Nanobody variants against an acidic site on a SUKH-4 immunity protein

The site on this SUKH-4 immunity protein from Pseudonocardiaceae posed a problem of charge and water. Its helices and loops carried many aspartates and glutamates, interspersed with small nonpolar patches. Carboxylates are costly to take out of water, so a binder that covers them must offer polar partners in return.

The target sequence was: MLDRIRDNARATALLANVFDFDLTRQDPVERVHLASGGKLQVAAGDAAGGTFFVCDGGPVLYASSEGTAGIVAEDSTAAVRLVTGLPTWQDVVACAPDVDAMRAAFEASYAELREEEPELDRLRAEVAAELELDEVPVEELLASLSVCLTELSPGFVLLNEDGDEYEPL

The starting nanobody (VHH) sequence was: EVQLVESGGGLVQPGGSLRLSCAASGFTISKYWMSWVRQAPGKGLEWIGRITDDGSTYYNPSLKSLVTISRDNSKNTLYLQMNSLRAEDTATYYCARHKTRGRTAFGIWGQGTTVTVSS

Computed backbone of the complex, before any changes:
């Protein structure tokens, strides 16, 4: 998936500028590593100083600039579906695993986002077409995010250079 | 029209201090999360910190001892205080409004103000 984005200038620009998944942001706010010793590779960053890492085995870990981290997607394709289909996903993570609360937070935040970006639905569809991605229903994205945050994340403990543990998202 | 205009950049000597301003128009800054971001020459964007709608501040851990974010709601203005400046702090500094009233960070940006730290 990441190579497909790099080979598509339009998708790269839309992901960076509209969906806050910027492949040019390769520098996390501090050096980090998995407690397991598993490998991390920077995939992208967001404007708030967060970083998406591809872990050994394919899961995508998000590390915030505030010292929180968690698995947000099972692979890079699922990560792209997450950021395009739930562009306000960061506003819902505190509600996990309560999917009804997550949905309510998403509906409120997405309405705000559409006021700021009236073309949002069209731009999401454009990214999906450029990358040959099938779009996934919001309910499926919320359920997948809830599982990643609560069931997968405990296996991916993130540490800084001082050995301090990142807290859950 | 929503606008953010940064000011206060310029030349400063190492060890010096500088306060940047971000004047907002077209919206009320206290209703949104606001961030400072910088870009050094030839580098990617680096997040500095933010102030939330309730006034709480959060910082990039590598910059936390050097910077303070504040706002003056009566002036609709965000501030970045920078102390003990080093040559590596040479960058264009931007303020940004978050797109939602929450954590989602993809927002409206100012034009930037340039800070040069040189002896």
């Amino acid at each position: 998936m990441l190579d497909r984005i790099r080979d598509n200038a339009r998708a790269t620009a839309l992901l960076a500028n509209v969906f806050d998944f910027d492949l040019t942001r390769q520098d996390p706010v501090e050096r980090v590593h998995l407690a397991s010793g598993g490998k991390l590779q920077v995939a992208a960053g967001d404007a708030a100083g967060g970083t998406f890492f591809v872990c050994d085995g394919g899961p995508v870990l998000y590390a915030s600039s505030e010292g929180t981290a968690g698995i947000v997607a099972e692979d890079s394709t699922a990560a792209v579906r997450l950021v395009t289909g739930l562009p306000t996903w960061q506003d819902v993570v505190a509600c996990a695993p309560d999917v009804d609360a997550m949905r309510a937070a998403f509906e409120a935040s997405y309405a705000e986002l559409r006021e700021e970006e009236p073309e949002l639905d069209r731009l999401r569809a454009e990214v999906a077409a450029e990358l040959e991605l099938d779009e996934v229903p919001v309910e499926e994205l919320l359920a997948s995010l809830s599982v990643c945050l609560t069931e997968l994340s405990p296996g991916f403990v993130l540490l800084n250079e001082d050995g301090d543990e990142y807290e859950p998202l | 029209e929503v606008q953010l205009v940064e000011s206060g950049g310029g030349l400063v000597q190492p060890g010096g201090s500088l306060r940047l301003s971000c004047a907002a128009s077209g919206f009320t800054i206290s209703k949104y999360w606001m961030s400072w971001v910088r870009q050094a020459p030839g580098k990617g964007l680096e997040w500095i910190g933010r102030i939330t709608d309730d006034g709480s501040t959060y910082y990039n851990p590598s910059l936390k001892s050097l910077v303070t974010i504040s706002r003056d709601n009566s002036k609709n203005t965000l501030y970045l205080q920078m102390n003990s400046l080093r040559a590596e702090d040479t960058a264009t500094y931007y303020c940004a409004r978050h797109k939602t009233r929450g954590r989602t960070a993809f927002g409206i940006w100012g034009q930037g103000t340039t800070v040069t730290v040189s002896s």

All structures and binding effects described here came from computation, not measurement. Residues are numbered sequentially along each chain, not by an antibody scheme.

In the starting model, the binder's CDR3 loop reached target Asp91, Glu112 and their neighbours, CDR2 met target Glu66, and framework residues Trp47 and Trp109 covered the target's Ala47 to Gly49 stretch. Each trial was built on and compared with the working design, meaning the best so far, which at first was the starting nanobody.

Trial 1. Thr104Gly and Phe106Leu were made together in CDR3, and the prediction was that binding would probably be compromised. Thr104 had rested against target Thr88 and hydrogen-bonded to target Asp91 through both backbone and side chain, while Phe106 had only grazed target Asp20. The variant could not be placed reliably on the target. Glycine lacks threonine's hydroxyl and methyl groups, a plausible cost, but this trial did not separate the mutations.

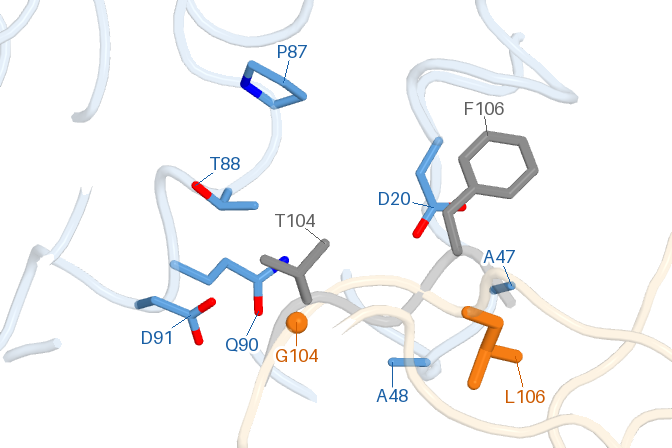
Thr104Gly and Phe106Leu near target Asp20, Thr88 and Asp91, with old side chains in gray, new ones in orange and target residues in blue. Throughout, dashed lines are the polar contacts of just the one model drawn; the text goes by what most predictions agree on, which may be fewer bonds.

Trial 2. The Gly102Phe variant was compared with the working design, and its predicted binding was judged worse. Gly102, in CDR3, had made only glancing contact with target Asp91, and no dependable complex emerged with phenylalanine. Glycine may have mattered for its small size or for the backbone angles it allows.

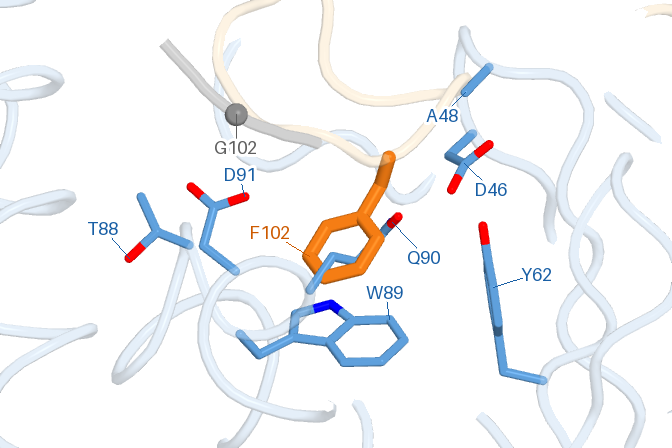
Gly102Phe laid onto the earlier design's pose, near target Trp89, Gln90 and Asp91.

Trial 3. After Arg103Pro and Ala105Gly in CDR3, the modelled interface was plausibly more stable. Arg103 had formed a salt bridge with target Glu66, touched target Gln90 and made a backbone hydrogen bond to target Asp91. Proline gave up those polar bonds and lay against Gln90 and Asp91, while position 105 stayed at the fringe of target Asp20. Binder Trp47 exchanged contact with target Gly49 for Glu66, and binder Asn60 and Pro61 left target Val29. Proline's rigidity, glycine's freedom or both may have suited the loop's bound shape. Both mutations entered the working design.

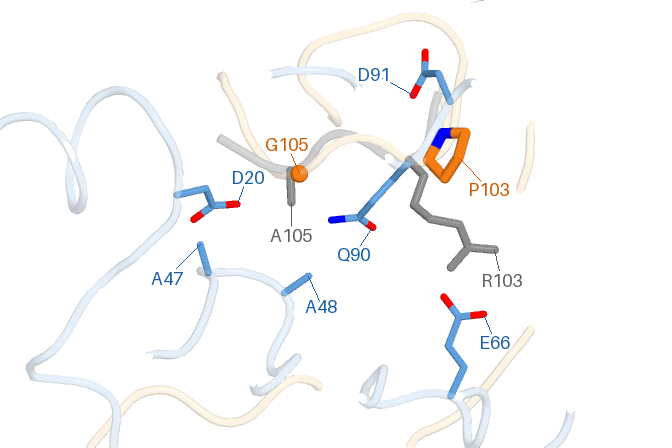
Arg103Pro and Ala105Gly with target Asp20, Glu66, Gln90 and Asp91.

Trial 4. Once Ile29Phe was introduced, the predicted interaction persisted essentially unaltered. Neither residue at this CDR1 position kept any lasting contact with the target, which probably explained why exchanging hydrophobic side chains mattered so little. The working design kept Ile29.

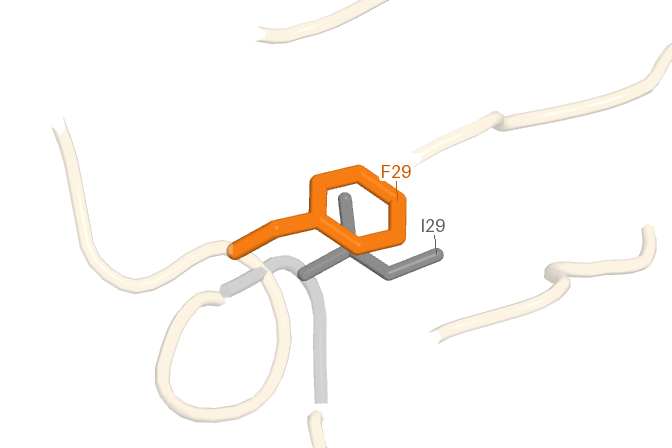
Ile29Phe, with no target residue close enough to be drawn.

Trial 5. The variant carrying Arg101Leu and Thr104Gln had sharply decreased predicted affinity relative to the working design. Arg101 had lain against target Glu112 and bonded to it through its backbone, and Thr104 had hydrogen-bonded to target Asp91 and the backbone of target Thr88. No trustworthy binding arrangement was found. Leucine removed a positive charge beside a carboxylate, and glutamine moved the polar group farther from the backbone, so either could have been responsible.

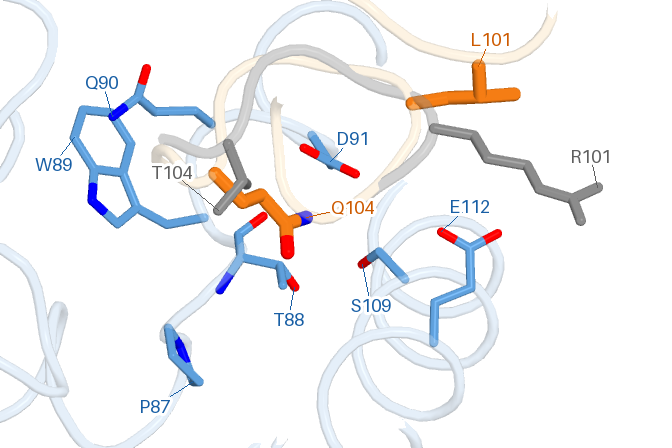
Arg101Leu and Thr104Gln laid onto the earlier design's pose, near target Thr88, Asp91 and Glu112.

Trial 6. With Gly102Arg, the computation indicated that binding would probably be severely compromised. Glycine had merely brushed target Asp91, and although arginine can pair with aspartate, the variant's position on the target was left uncertain. Since an aromatic and a cationic side chain had both fared poorly, space or loop conformation seemed to matter more here than charge.

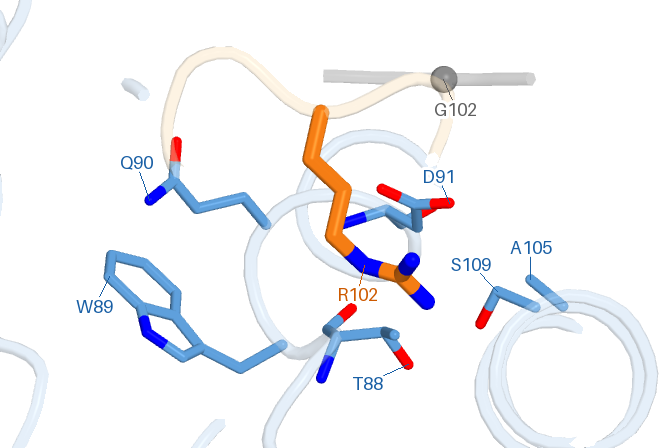
Gly102Arg laid onto the earlier design's pose, near target Gln90, Asp91 and Ser109.

Trial 7. The Phe106Leu variant was assessed against the working design, and its predicted binding was judged better. Phe106 had by now been lying against target Ala47 and Ala48, and leucine kept only the Ala47 contact. Binder Pro61 regained target Val29, while binder Trp47 lost target Glu66. The smaller side chain may have let the binder sit more comfortably on this alanine patch, and it was carried forward. The result also pointed to Thr104Gly as the liability in trial 1, although the surrounding loop had since changed.

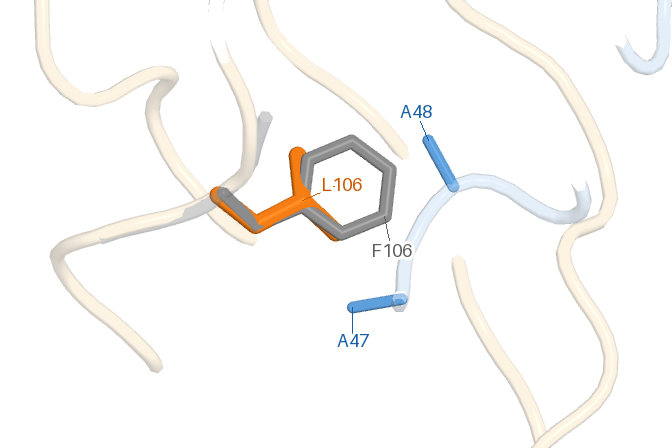
Phe106Leu beside target Ala47 and Ala48.

Trial 8. After Lys99His and Thr100Asn, the interface was predicted to be far less stable. Lys99 had hydrogen-bonded to the backbone of target Val18 and leaned on target Leu113. Thr100 had hydrogen-bonded to target Asp91 while touching target Ser109 and Glu112. The new contacts could not be established. Histidine lacks lysine's reach and is mostly neutral, and asparagine lacks threonine's compact, beta-branched shape, so both were plausible causes.

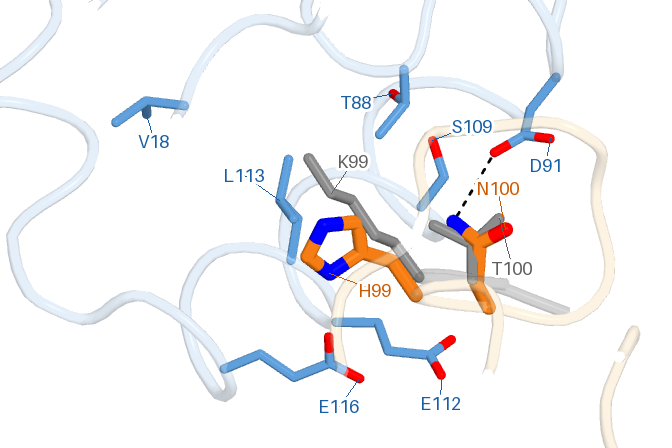
Lys99His and Thr100Asn with target Val18, Asp91, Ser109 and Leu113.

Trial 9. Once Tyr59Thr and Thr104Leu were introduced, the computed interaction weakened greatly. Tyr59, in CDR2, had scarcely reached target Ser65, whereas Thr104 had been hydrogen-bonded to target Thr88 and Asp91. The model offered no reliable placement. Leucine has no hydroxyl to offer a carboxylate, which made position 104 the likelier cause, though it was not tested alone.

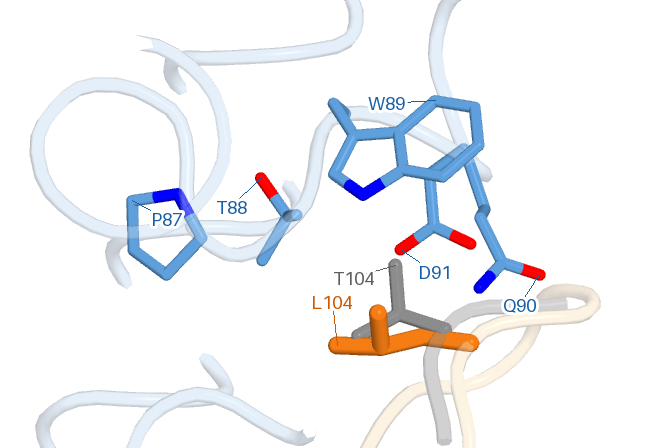
Thr104Leu near target Thr88, Gln90 and Asp91.

Trial 10. For the variant combining Lys99Tyr, Arg101Glu and Thr104Trp, predicted affinity fell far below that of the working design. Lys99 had engaged target Val18 and Leu113, Arg101 had by then formed a salt bridge with target Glu112, and Thr104 had held target Thr88 and Asp91. No credible bound structure resulted. Glutamate could have repelled Glu112, and the aromatic rings could have crowded their sites, but their separate effects were unknown.

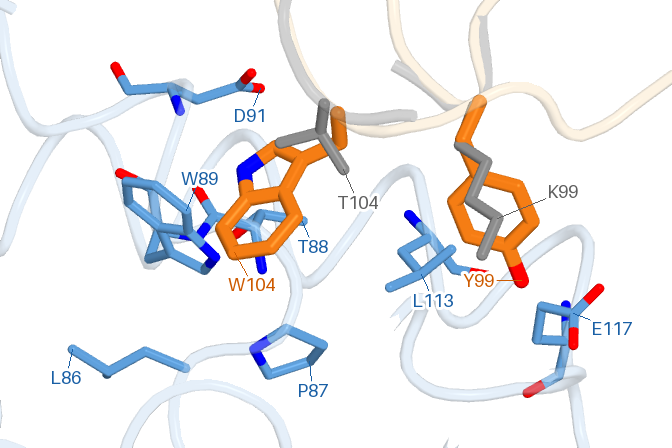
Lys99Tyr and Thr104Trp laid onto the earlier design's pose, near target Thr88, Asp91 and Leu113.

Trial 11. With Arg50Lys and Gly102Tyr, binding was expected to be badly compromised. Arg50, in CDR2, had made a salt bridge with target Glu66, and Gly102 had skimmed target Asp91. How the variant would sit remained unresolved. Lysine preserved the charge, so the earlier results at position 102 cast more suspicion on tyrosine, without clearing lysine.

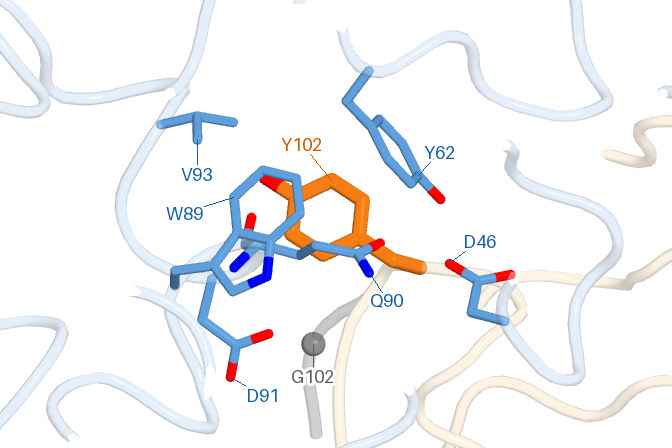
Gly102Tyr laid onto the earlier design's pose, near target Trp89, Gln90 and Asp91.

Trial 12. The Thr100His variant was set against the working design, and its predicted binding was judged much worse. Threonine had bonded to target Asp91 while fitting against target Ser109 and Glu112, and histidine yielded no well-defined complex. Because histidine can also form hydrogen bonds, this single mutation suggested that size and geometry counted here as well as polarity.

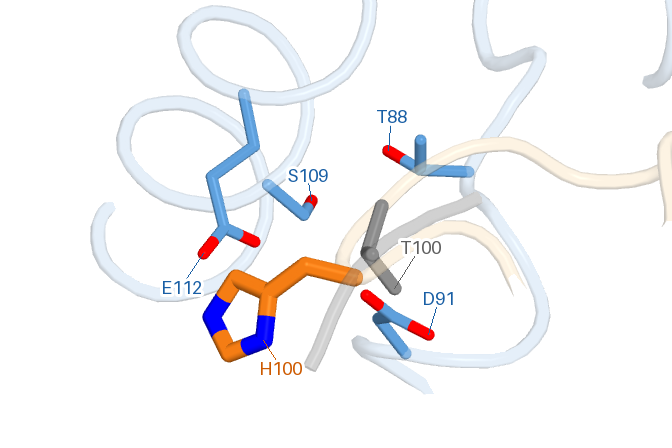
Thr100His laid onto the earlier design's pose, near target Asp91, Ser109 and Glu112.

Trial 13. After Arg50His, Arg97Lys and Ile108His, the modelled interface was plausibly far more stable. His50 replaced the salt bridge to target Glu66 with a hydrogen bond and close packing. Arg97 had formed a salt bridge with target Glu116 and Ile108 had grazed it, but neither replacement kept a steady hold on the target. Elsewhere, binder Leu45 gained a backbone hydrogen bond to target Arg25, and binder Lys99 gained a salt bridge with target Asp20. Exposed salt bridges often contribute little, and a better overall fit may have outweighed those lost. No mutation could be credited alone, and all three joined the working design.

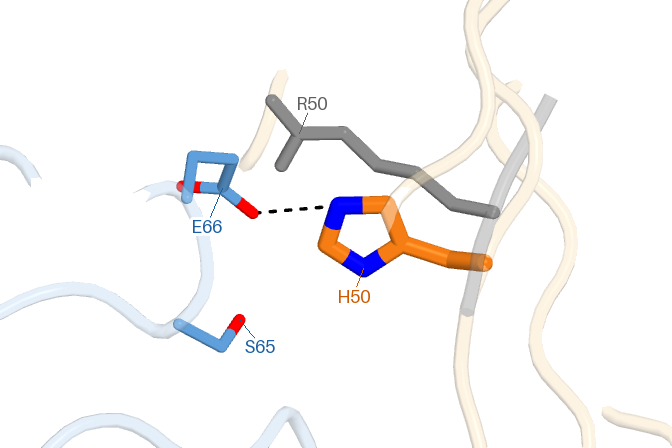
Arg50His beside target Ser65 and Glu66.

Trial 14. Once His50Arg, Arg101Lys and Pro103Lys were introduced, the predicted interaction weakened markedly. Arg50 and Lys103 both formed salt bridges with target Glu66, and Lys103 made a backbone hydrogen bond to target Asp91, but the packing supplied by histidine and proline disappeared. Lys101 kept the backbone bond to target Glu112 without arginine's salt bridge. Binder Trp33, Trp47 and Lys99 also lost their respective interactions with target Glu66, Val29 and Asp20. Extra charge pairing at Glu66 apparently could not repay these scattered losses.

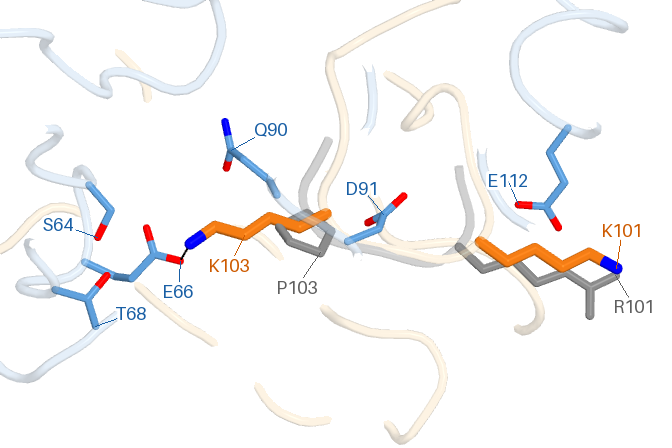
Arg101Lys and Pro103Lys with target Glu66, Asp91 and Glu112.

Trial 15. The variant bearing Gly102Gln and Pro103Thr had greatly decreased computed affinity relative to the working design. Both new residues made backbone hydrogen bonds to target Asp91, and Gln102 pressed against it where glycine had hardly touched. However, proline's packing against target Gln90 and Asp91 was gone. Binder Leu45 lost its backbone bond to target Arg25, and binder Asn60 and Pro61 parted from target Val29 and Glu30, respectively. The altered loop may have gained local bonds by displacing the framework.

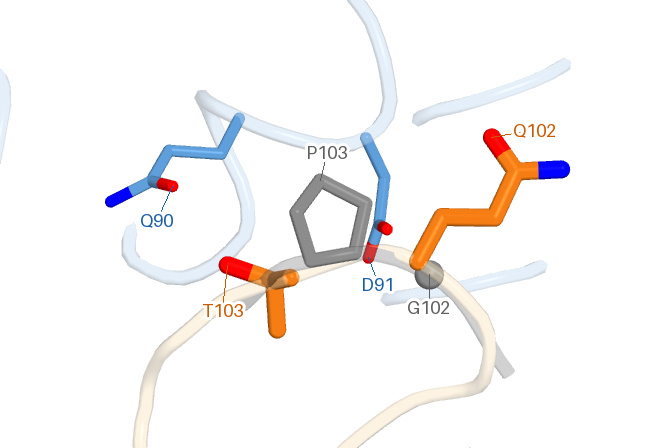
Gly102Gln and Pro103Thr beside target Gln90 and Asp91.

The best design overall was that of trial 13, which differed from the start by Arg50His, Arg97Lys, Arg103Pro, Ala105Gly, Phe106Leu and Ile108His. Its interface was modelled with confidence, and its predicted binding was far better than that of the start.

Its sequence was: EVQLVESGGGLVQPGGSLRLSCAASGFTISKYWMSWVRQAPGKGLEWIGHITDDGSTYYNPSLKSLVTISRDNSKNTLYLQMNSLRAEDTATYYCAKHKTRGPTGLGHWGQGTTVTVSS

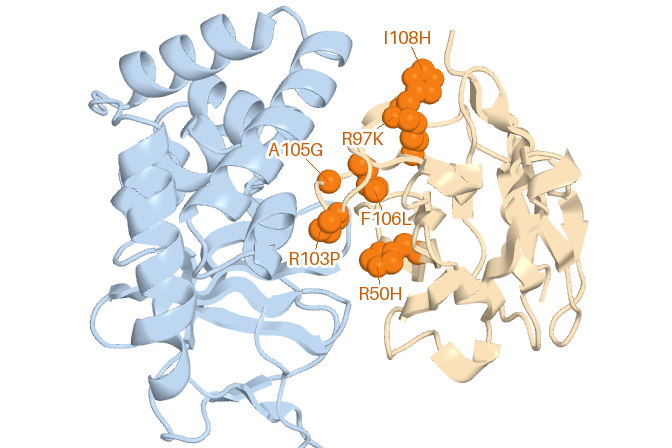
The whole final complex, with the target in pale blue, the binder in pale orange and side chains that differ from the start as orange spheres.

For this target, the predictions favored a CDR3 that met target Asp91 with small hydroxyl-bearing side chains, Thr100 and Thr104, although the latter was never changed alone. Between them they favored Gly102 and, as tested alongside Gly105, Pro103. Long cationic side chains at binder Lys99 and Arg101 paired with target Asp20 and Glu112. Binder His50, Trp33 and Tyr58 set their rings against target Glu66, while binder Trp47, Leu106 and Trp109 covered the target's alanine patch, with leucine preferred to phenylalanine at 106. Framework residues Leu45, Asn60 and Pro61 extended the interface to target Arg25, Val29 and Glu30.

The predictions disfavored large side chains at binder position 102, replacement of either threonine, and combinations that removed the positive charge at 99 or 101. Even on this acidic surface, they favored preserving loop shape and packing over adding salt bridges or hydrogen bonds at their expense.